Designing a minibinder against an RlpA family protein

A phenylalanine stands in a loop of the target, between a proline and an isoleucine, offering a greasy patch with charged side chains close by. The target is a septal ring lytic transglycosylase of the RlpA family from Methylocella sp., and the binder is a helical protein of 91 residues.

Target sequence: MMSPASVVYADALAGITDEFAVTASYYSSGKVTANGEAFDPDGFTAASRTMPFGTRLALRNPATGRTVVVRVNDRGPFIKGRDLDLARGAAEALGMIEAGVVSLKVARADAPAGRKLAAK

Starting binder: DLKELFNKILDAFESFYNRLLKGKEKGEDFDYEAIYEGQKEFKRNSIKRIKNYAEKNKLSAKEKKEIIEIFKKFKRMRKKFKKEVKEIINR

Here is the predicted structure of the unmutated complex.
Amino acid sequence: MMSPASVVYADALAGITDEFAVTASYYSSGKVTANGEAFDPDGFTAASRTMPFGTRLALRNPATGRTVVVRVNDRGPFIKGRDLDLARGAAEALGMIEAGVVSLKVARADAPAGRKLAAK
Amino acid sequence: DLKELFNKILDAFESFYNRLLKGKEKGEDFDYEAIYEGQKEFKRNSIKRIKNYAEKNKLSAKEKKEIIEIFKKFKRMRKKFKKEVKEIINR
Repeated sequence: MMSPASVVYADALAGITDEFAVTASYYSSGKVTANGEAFDPDGFTAASRTMPFGTRLALRNPATGRTVVVRVNDRGPFIKGRDLDLARGAAEALGMIEAGVVSLKVARADAPAGRKLAAK
Repeated sequence: DLKELFNKILDAFESFYNRLLKGKEKGEDFDYEAIYEGQKEFKRNSIKRIKNYAEKNKLSAKEKKEIIEIFKKFKRMRKKFKKEVKEIINR
């Protein structure tokens, strides 16, 4: 049984190994995100149906071993089975462009997970 | 200024709509309840941004008239969008 807190929430978990999977794609078009920001297709942002704007997510692509931190500033995707849409820049950094749709592990979001990116 | 804020709201709405069209072209299986809830949230956030602008600024008579027209346009756009989404579902 899943609770709302277990969907995407890094700061509720103190453990270093607690991850869950999301199905993610990416997008590179649009002018303004749902929270009113100019959309930067090369940035490190994400669209989510439910997460509050400003939520930071540490994403790991198990196929490439790469990790990024993104900030939620948009809404969607509105496709069954799809949890997250990434700006192209984050998807490039994760090495997921050719795959298009991947399963990512979500981990702690309130601090940079390691060596990759400071939040903007 | 109010016109820039409204143009940003329109651009965000258009971006959302175009992403739905692109997903339809790919044959994606839409979550229509989530689309509807997303539109309700978008409306609430847009109204809040306009109200915040009005509270922080002394509005001219022209700007007061513009806010009324913005809300009318917003209502029409949402009605057209809801009709188009229903047509997509029924195809």

All structures and effects here come from comparing computer-predicted complexes, and none has been measured.

That phenylalanine is the target's F78. The binder meets the site with its first two helices and the loop between them. Every swap is in the binder, and each variant is built on the running best and compared with it.

1. The binder's F16 and L20, in helix 1, rest against the target's F78, and its loop residue D31 forms a backbone hydrogen bond with that same residue. What does F16→L + L20→I + D31→A do?

Prediction: Computed binding goes down sharply, and the model cannot place the binder reliably. Disturbing so much around F78 probably unsettles the site, though no single swap can be blamed. The starting design stays.

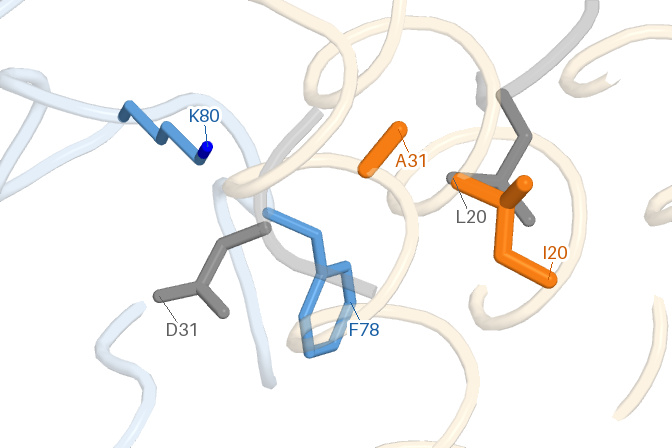
D31→A and L20→I near the target's F78 and K80, overlaid on the earlier pose, with old side chains gray, new ones orange and target residues blue. In every panel, a dashed line is a polar contact in that particular model; the text counts only contacts that most of the models share.

2. L2, at the start of helix 1, makes no lasting contact with the target. How does L2→I fare?

Prediction: The variant is expected to be a stronger binder and becomes the running best. Isoleucine also stays clear of the target, so the contacts do not explain the gain.

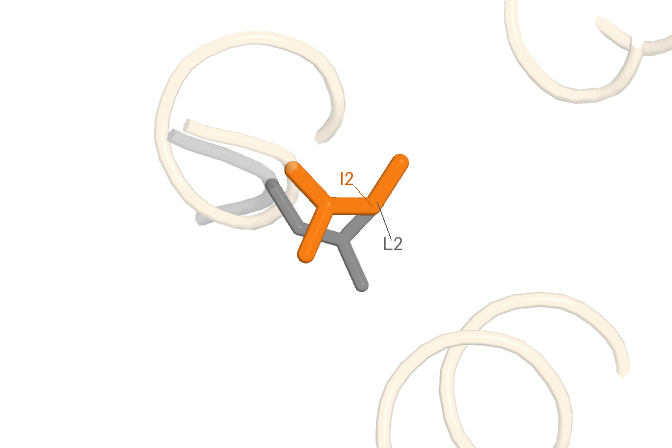
L2→I, with no target residue close enough to draw.

3. The binder's A12 touches the target's V32. Its R19 lies against the target's Y27, forms salt bridges with D74 and D85, and hydrogen-bonds to the backbone of R75. Its D29 holds the target's K80 through backbone and side chain. What follows from A12→E + R19→Y + D29→P?

Prediction: A much weaker binder is expected, with no trustworthy placement, and the swaps are dropped. Each is a plausible cause: glutamate brings charge to a nonpolar contact, tyrosine cannot form salt bridges, and proline constrains the loop.

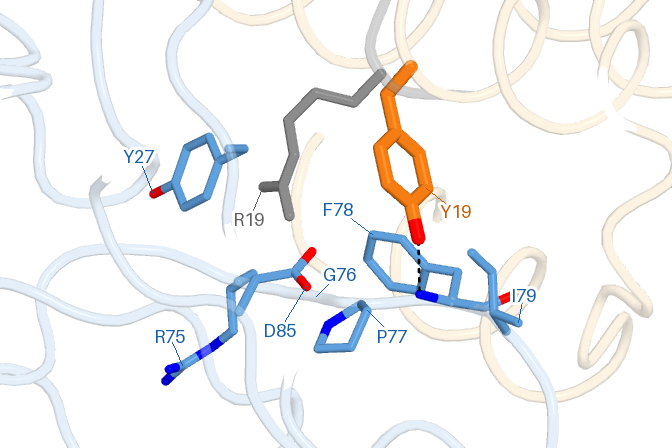
R19→Y among target residues including Y27, R75, F78 and D85.

4. The binder's D11 touches the target's K31 and V32, its E28 touches I79 and pairs with R82, and its I35 leans on F78. What about D11→L + E28→Y + I35→V?

Prediction: Computed binding goes down, so the running best stands. L11 and V35 keep the old partners, while Y28 lies against I79 and R82 and trades the salt bridge for a hydrogen bond. The lost charge pairing may be the cost.

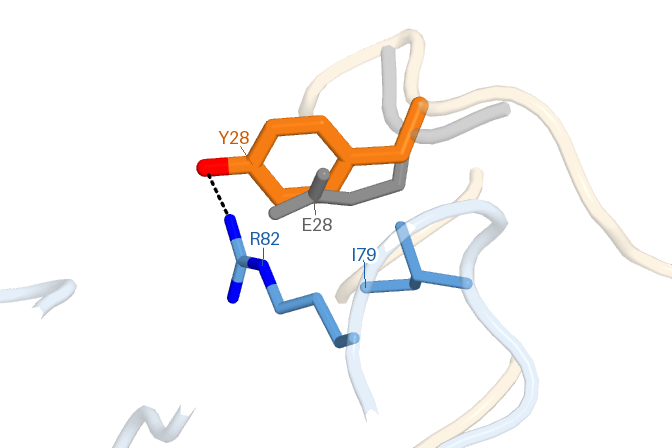
E28→Y beside the target's I79 and R82.

5. The binder's Y32, early in helix 2, has no regular partner on the target. What happens with Y32→K?

Prediction: Computed binding goes up, and K32 is carried forward. The lysine finds no partner either, so any benefit is presumably indirect.

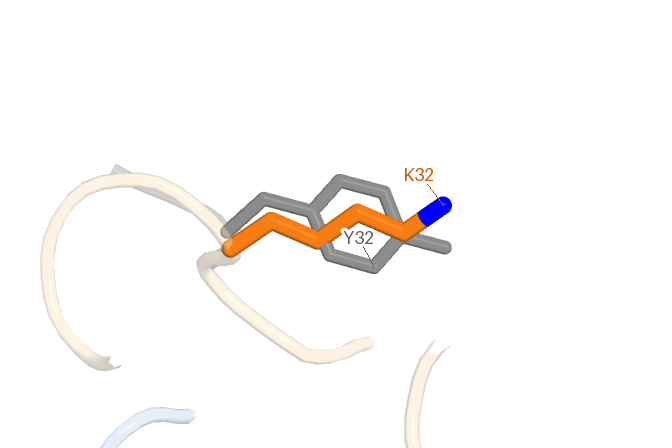
Y32→K, with no target residue in drawing range.

6. The binder's D11 sits by the target's K31 and V32, its D29 holds K80, and its F30 only grazes F78, I79 and K80. What is the effect of D11→Y + D29→E + F30→D?

Prediction: This is expected to be a far weaker binder and is set aside. Y11 and E29 keep the old contacts, and D30 remains marginal. Elsewhere, the binder's S15, G23 and D31 gain polar contacts with the target's V32, R82 and R49, respectively, but its R19 loses the salt bridge to D74. Another acid in the loop may shift the fit at R19's expense.

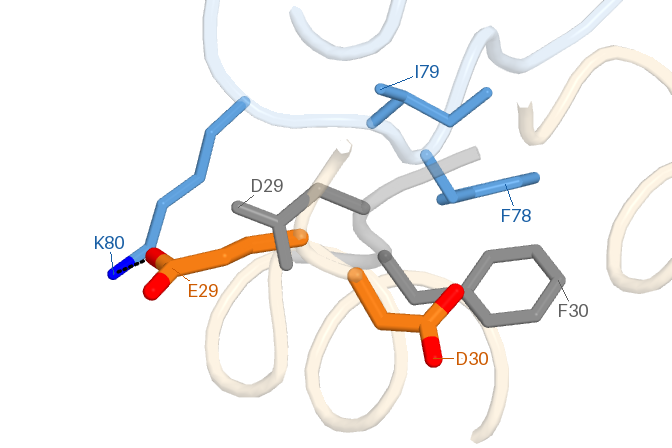
D29→E and F30→D near the target's F78, I79 and K80.

7. The binder's D29 has a backbone hydrogen bond and a salt bridge with the target's K80. What does D29→E do alone?

Prediction: Computed binding is essentially unchanged, and D29 stays. Glutamate preserves both interactions, so either acid seems to serve. This points to D11→Y, F30→D or the combination as the trouble in variant 6.

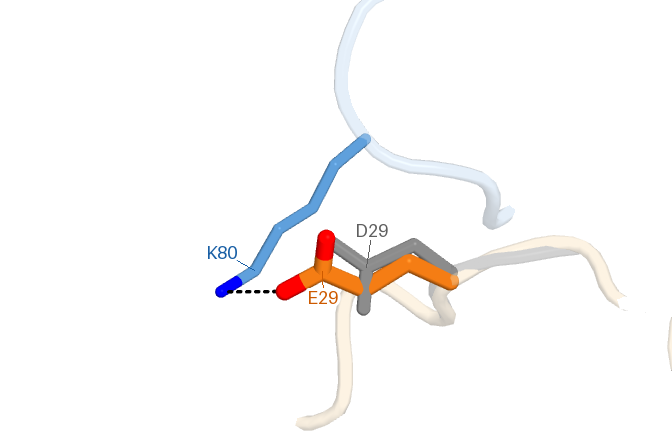
D29→E beside the target's K80.

8. The binder's F16 meets the target's F78, while its L21 and K43 lie off the interface. How does F16→M + L21→R + K43→V compare?

Prediction: The variant is expected to be a weaker binder and is not kept. M16 still reaches F78, and the other two positions remain out of contact, leaving the drop unexplained by contacts.

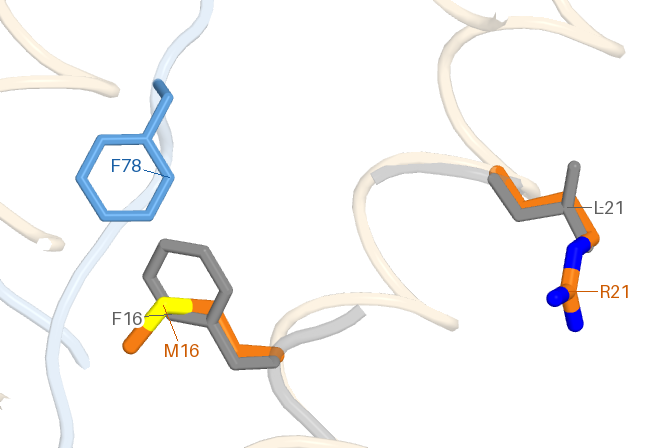
F16→M and L21→R, with the target's F78.

9. The binder's G38, in helix 2, just brushes the target's F78. What comes of G38→L?

Prediction: Down goes computed binding, by a large margin, and glycine stays. L38 presses against the target's R75 and F78, and the binder's F30 now meets I79, but its E41 no longer nestles against R75. Glycine probably leaves room that leucine crowds, so added contact need not mean a better fit.

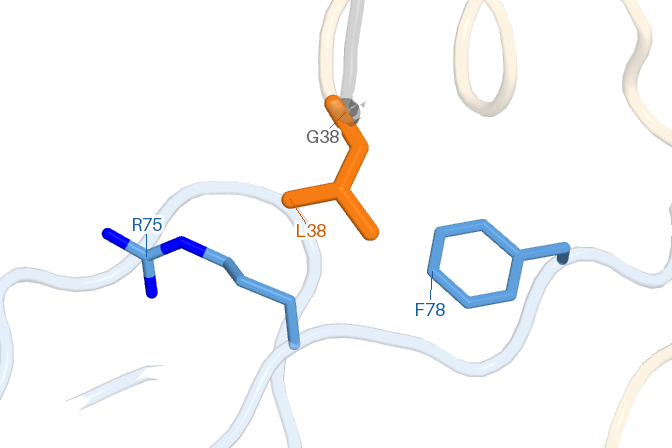
G38→L next to the target's R75 and F78.

10. The binder's I35 leans on the target's F78. What does I35→V do by itself?

Prediction: Computed binding holds about level, and I35 is retained. Valine, one carbon smaller, still reaches F78. The decline in variant 4 therefore more likely involves its other swaps.

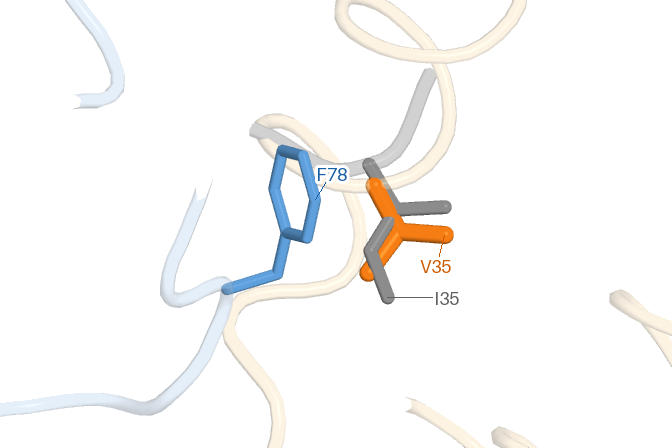
I35→V beside the target's F78.

11. The binder's R19 pairs with the target's D74 and D85, its E28 with R82, and its E41 with R75. What results from R19→Y + E28→D + E41→N?

Prediction: Computed binding goes down steeply, no dependable complex emerges, and the swaps are discarded. Two charges vanish and a third loses reach. R19→Y, shared with variant 3, is a natural suspect, although neither variant isolates it.

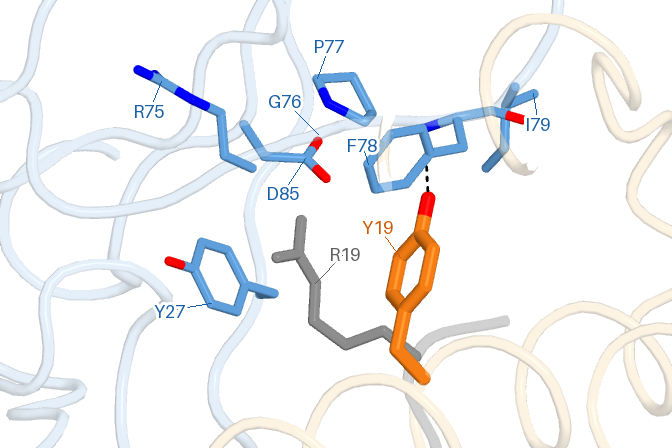
R19→Y with target residues including Y27, R75 and D85.

12. The binder's S15, in helix 1, hydrogen-bonds to the backbone of the target's K31. What about S15→I?

Prediction: This one swap is expected to make a much weaker binder, whose position on the target is uncertain. Isoleucine has no hydroxyl to offer and is probably too bulky so near the target's backbone. Serine remains.

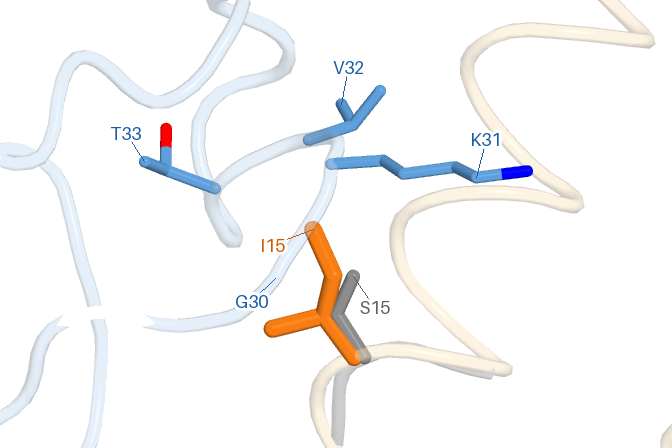
S15→I overlaid on the earlier pose, near the target's G30, K31, V32 and T33.

13. The binder's K8 skims the target's V32 and G36, its D11 touches K31 and V32, and its Y17 has no persistent contact. How does K8→M + D11→L + Y17→L fare?

Prediction: A stronger binder is expected, and all three swaps join the running best. M8 and L11 both settle against V32, while L17 stays off the target. The binder's S15 gains a hydrogen bond to V32's backbone, and its D29 loses the salt bridge to K80. Nonpolar cover for the valine plausibly helps, but the credit belongs to the set. D11→L also appeared in variant 4, which strengthens the suspicion of E28→Y there.

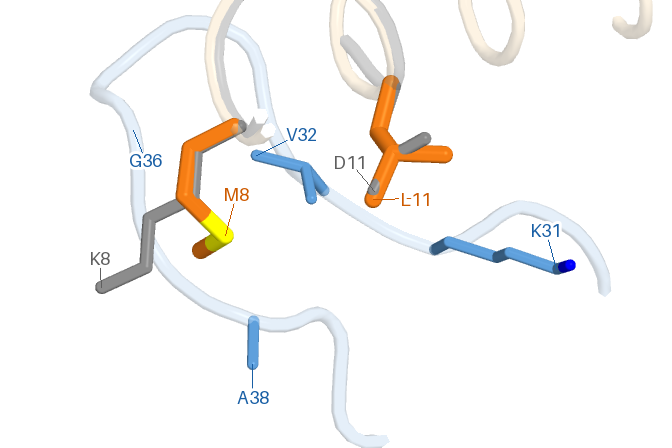
D11→L and K8→M near the target's K31, V32, G36 and A38.

14. The binder's D31 bonds to the target's F78 backbone to backbone. What does D31→Y do?

Prediction: Computed binding goes down heavily and the model finds no convincing pose, so D31 stays. Side chains can matter even at a backbone contact. Aspartate may help shape the loop or complement the target's nearby R49, roles that neither tyrosine nor the alanine of variant 1 would fill.

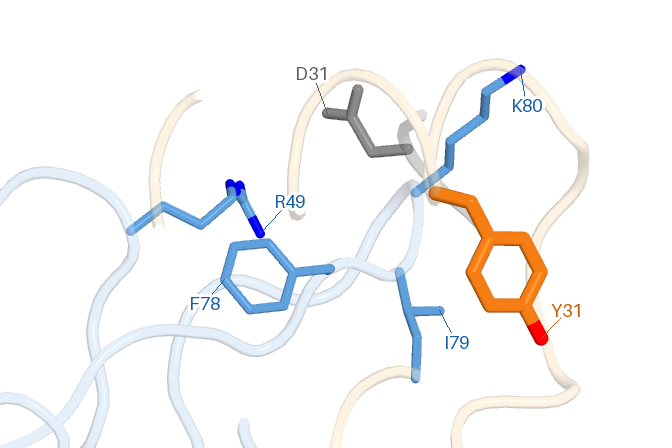
D31→Y overlaid on the earlier pose, with the target's R49, F78, I79 and K80.

15. The binder's F16 rests against the target's F78, while its F42 and I47, in helix 2, have no settled contact. What follows from F16→M + F42→L + I47→L?

Prediction: Computed binding goes up, making this the running best. M16 keeps the F78 contact, L42 reaches the target's A34, and L47 remains apart. The binder's own A34 also meets the target's R49. Helix 2 may now sit more snugly. Since F16→M was also in variant 8, methionine looks tolerated, without evidence that it drives the gain.

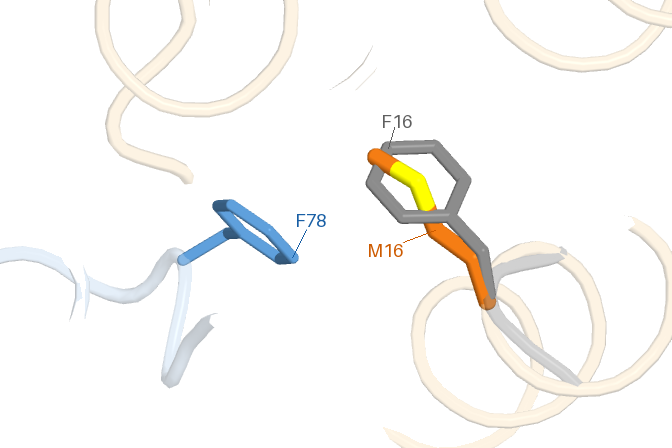
F16→M beside the target's F78.

16. The binder's D29 lies along the target's K80 and bonds to its backbone, while its I67 and R76, in helix 3, are off the interface. What is the effect of D29→E + I67→A + R76→V?

Prediction: Computed binding scarcely moves, and the running best is unchanged. E29 restores the salt bridge to K80, and the helix 3 positions remain out of contact. As in variant 7, the longer acid brings no evident advantage.

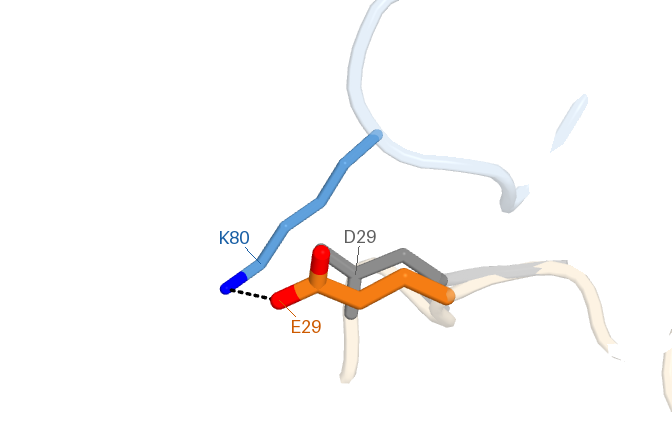
D29→E with the target's K80.

17. The binder's L42 touches the target's A34. What happens with L42→V?

Prediction: The variant is expected to be a far weaker binder, so leucine is kept. V42 still touches A34, and the binder's S15, D29 and F30 even add contacts with the target's G30, K80 and I79. The contacts thus do not account for the loss. Valine is smaller than leucine or the original phenylalanine and less suited to a helix, so it may support helix 2 poorly.

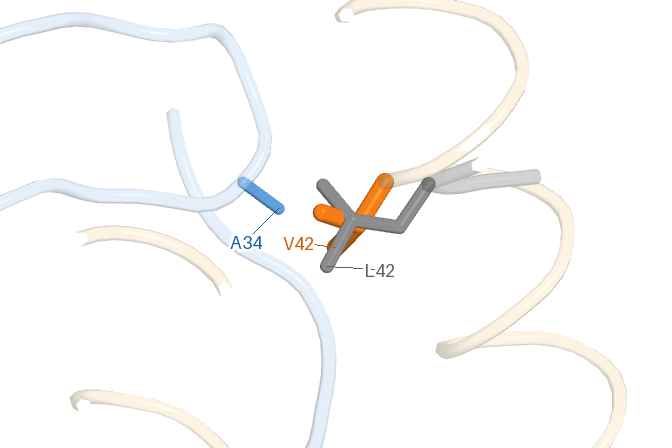
L42→V beside the target's A34.

The overall best is variant 15, carrying L2→I + K8→M + D11→L + F16→M + Y17→L + Y32→K + F42→L + I47→L. It is expected to be a far stronger binder than the starting design, and its interface is predicted with confidence.

Final binder: DIKELFNMILLAFESMLNRLLKGKEKGEDFDKEAIYEGQKELKRNSLKRIKNYAEKNKLSAKEKKEIIEIFKKFKRMRKKFKKEVKEIINR

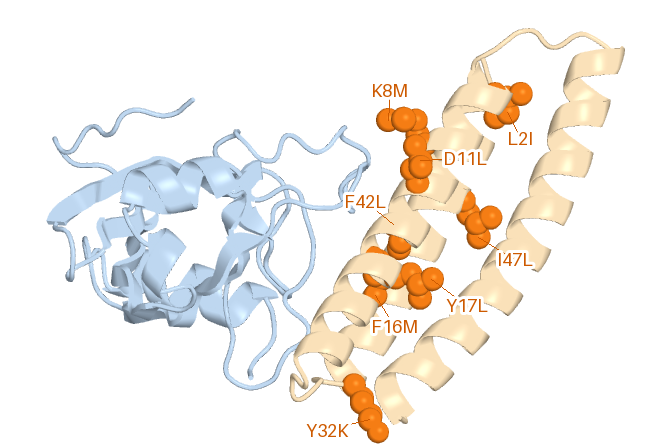
The whole final complex, with the target pale blue, the binder pale orange and side chains that differ from the start as orange spheres.

What does this target want from a binder? The predictions favor a nonpolar cradle for its F78, made by binder positions 16, 20 and 35, with glycine leaving space at 38. Methionine or phenylalanine serves at 16, and isoleucine or valine at 35. They also favor nonpolar side chains at 8, 11 and 12 around the target's V32, serine at 15 for the neighboring backbone, and leucine at 42 by the target's A34.

Around these, the favored designs match charges: arginine at binder position 19 for the target's D74 and D85, and glutamates at 28 and 41 for its R82 and R75, though these were only changed in groups. The binder's loop follows the backbone of the target's F78 and K80, with aspartate at 31 and either acid at 29. The clearest things to avoid, each predicted to weaken binding greatly on its own, are isoleucine at 15, tyrosine at 31, leucine at 38 and valine at 42.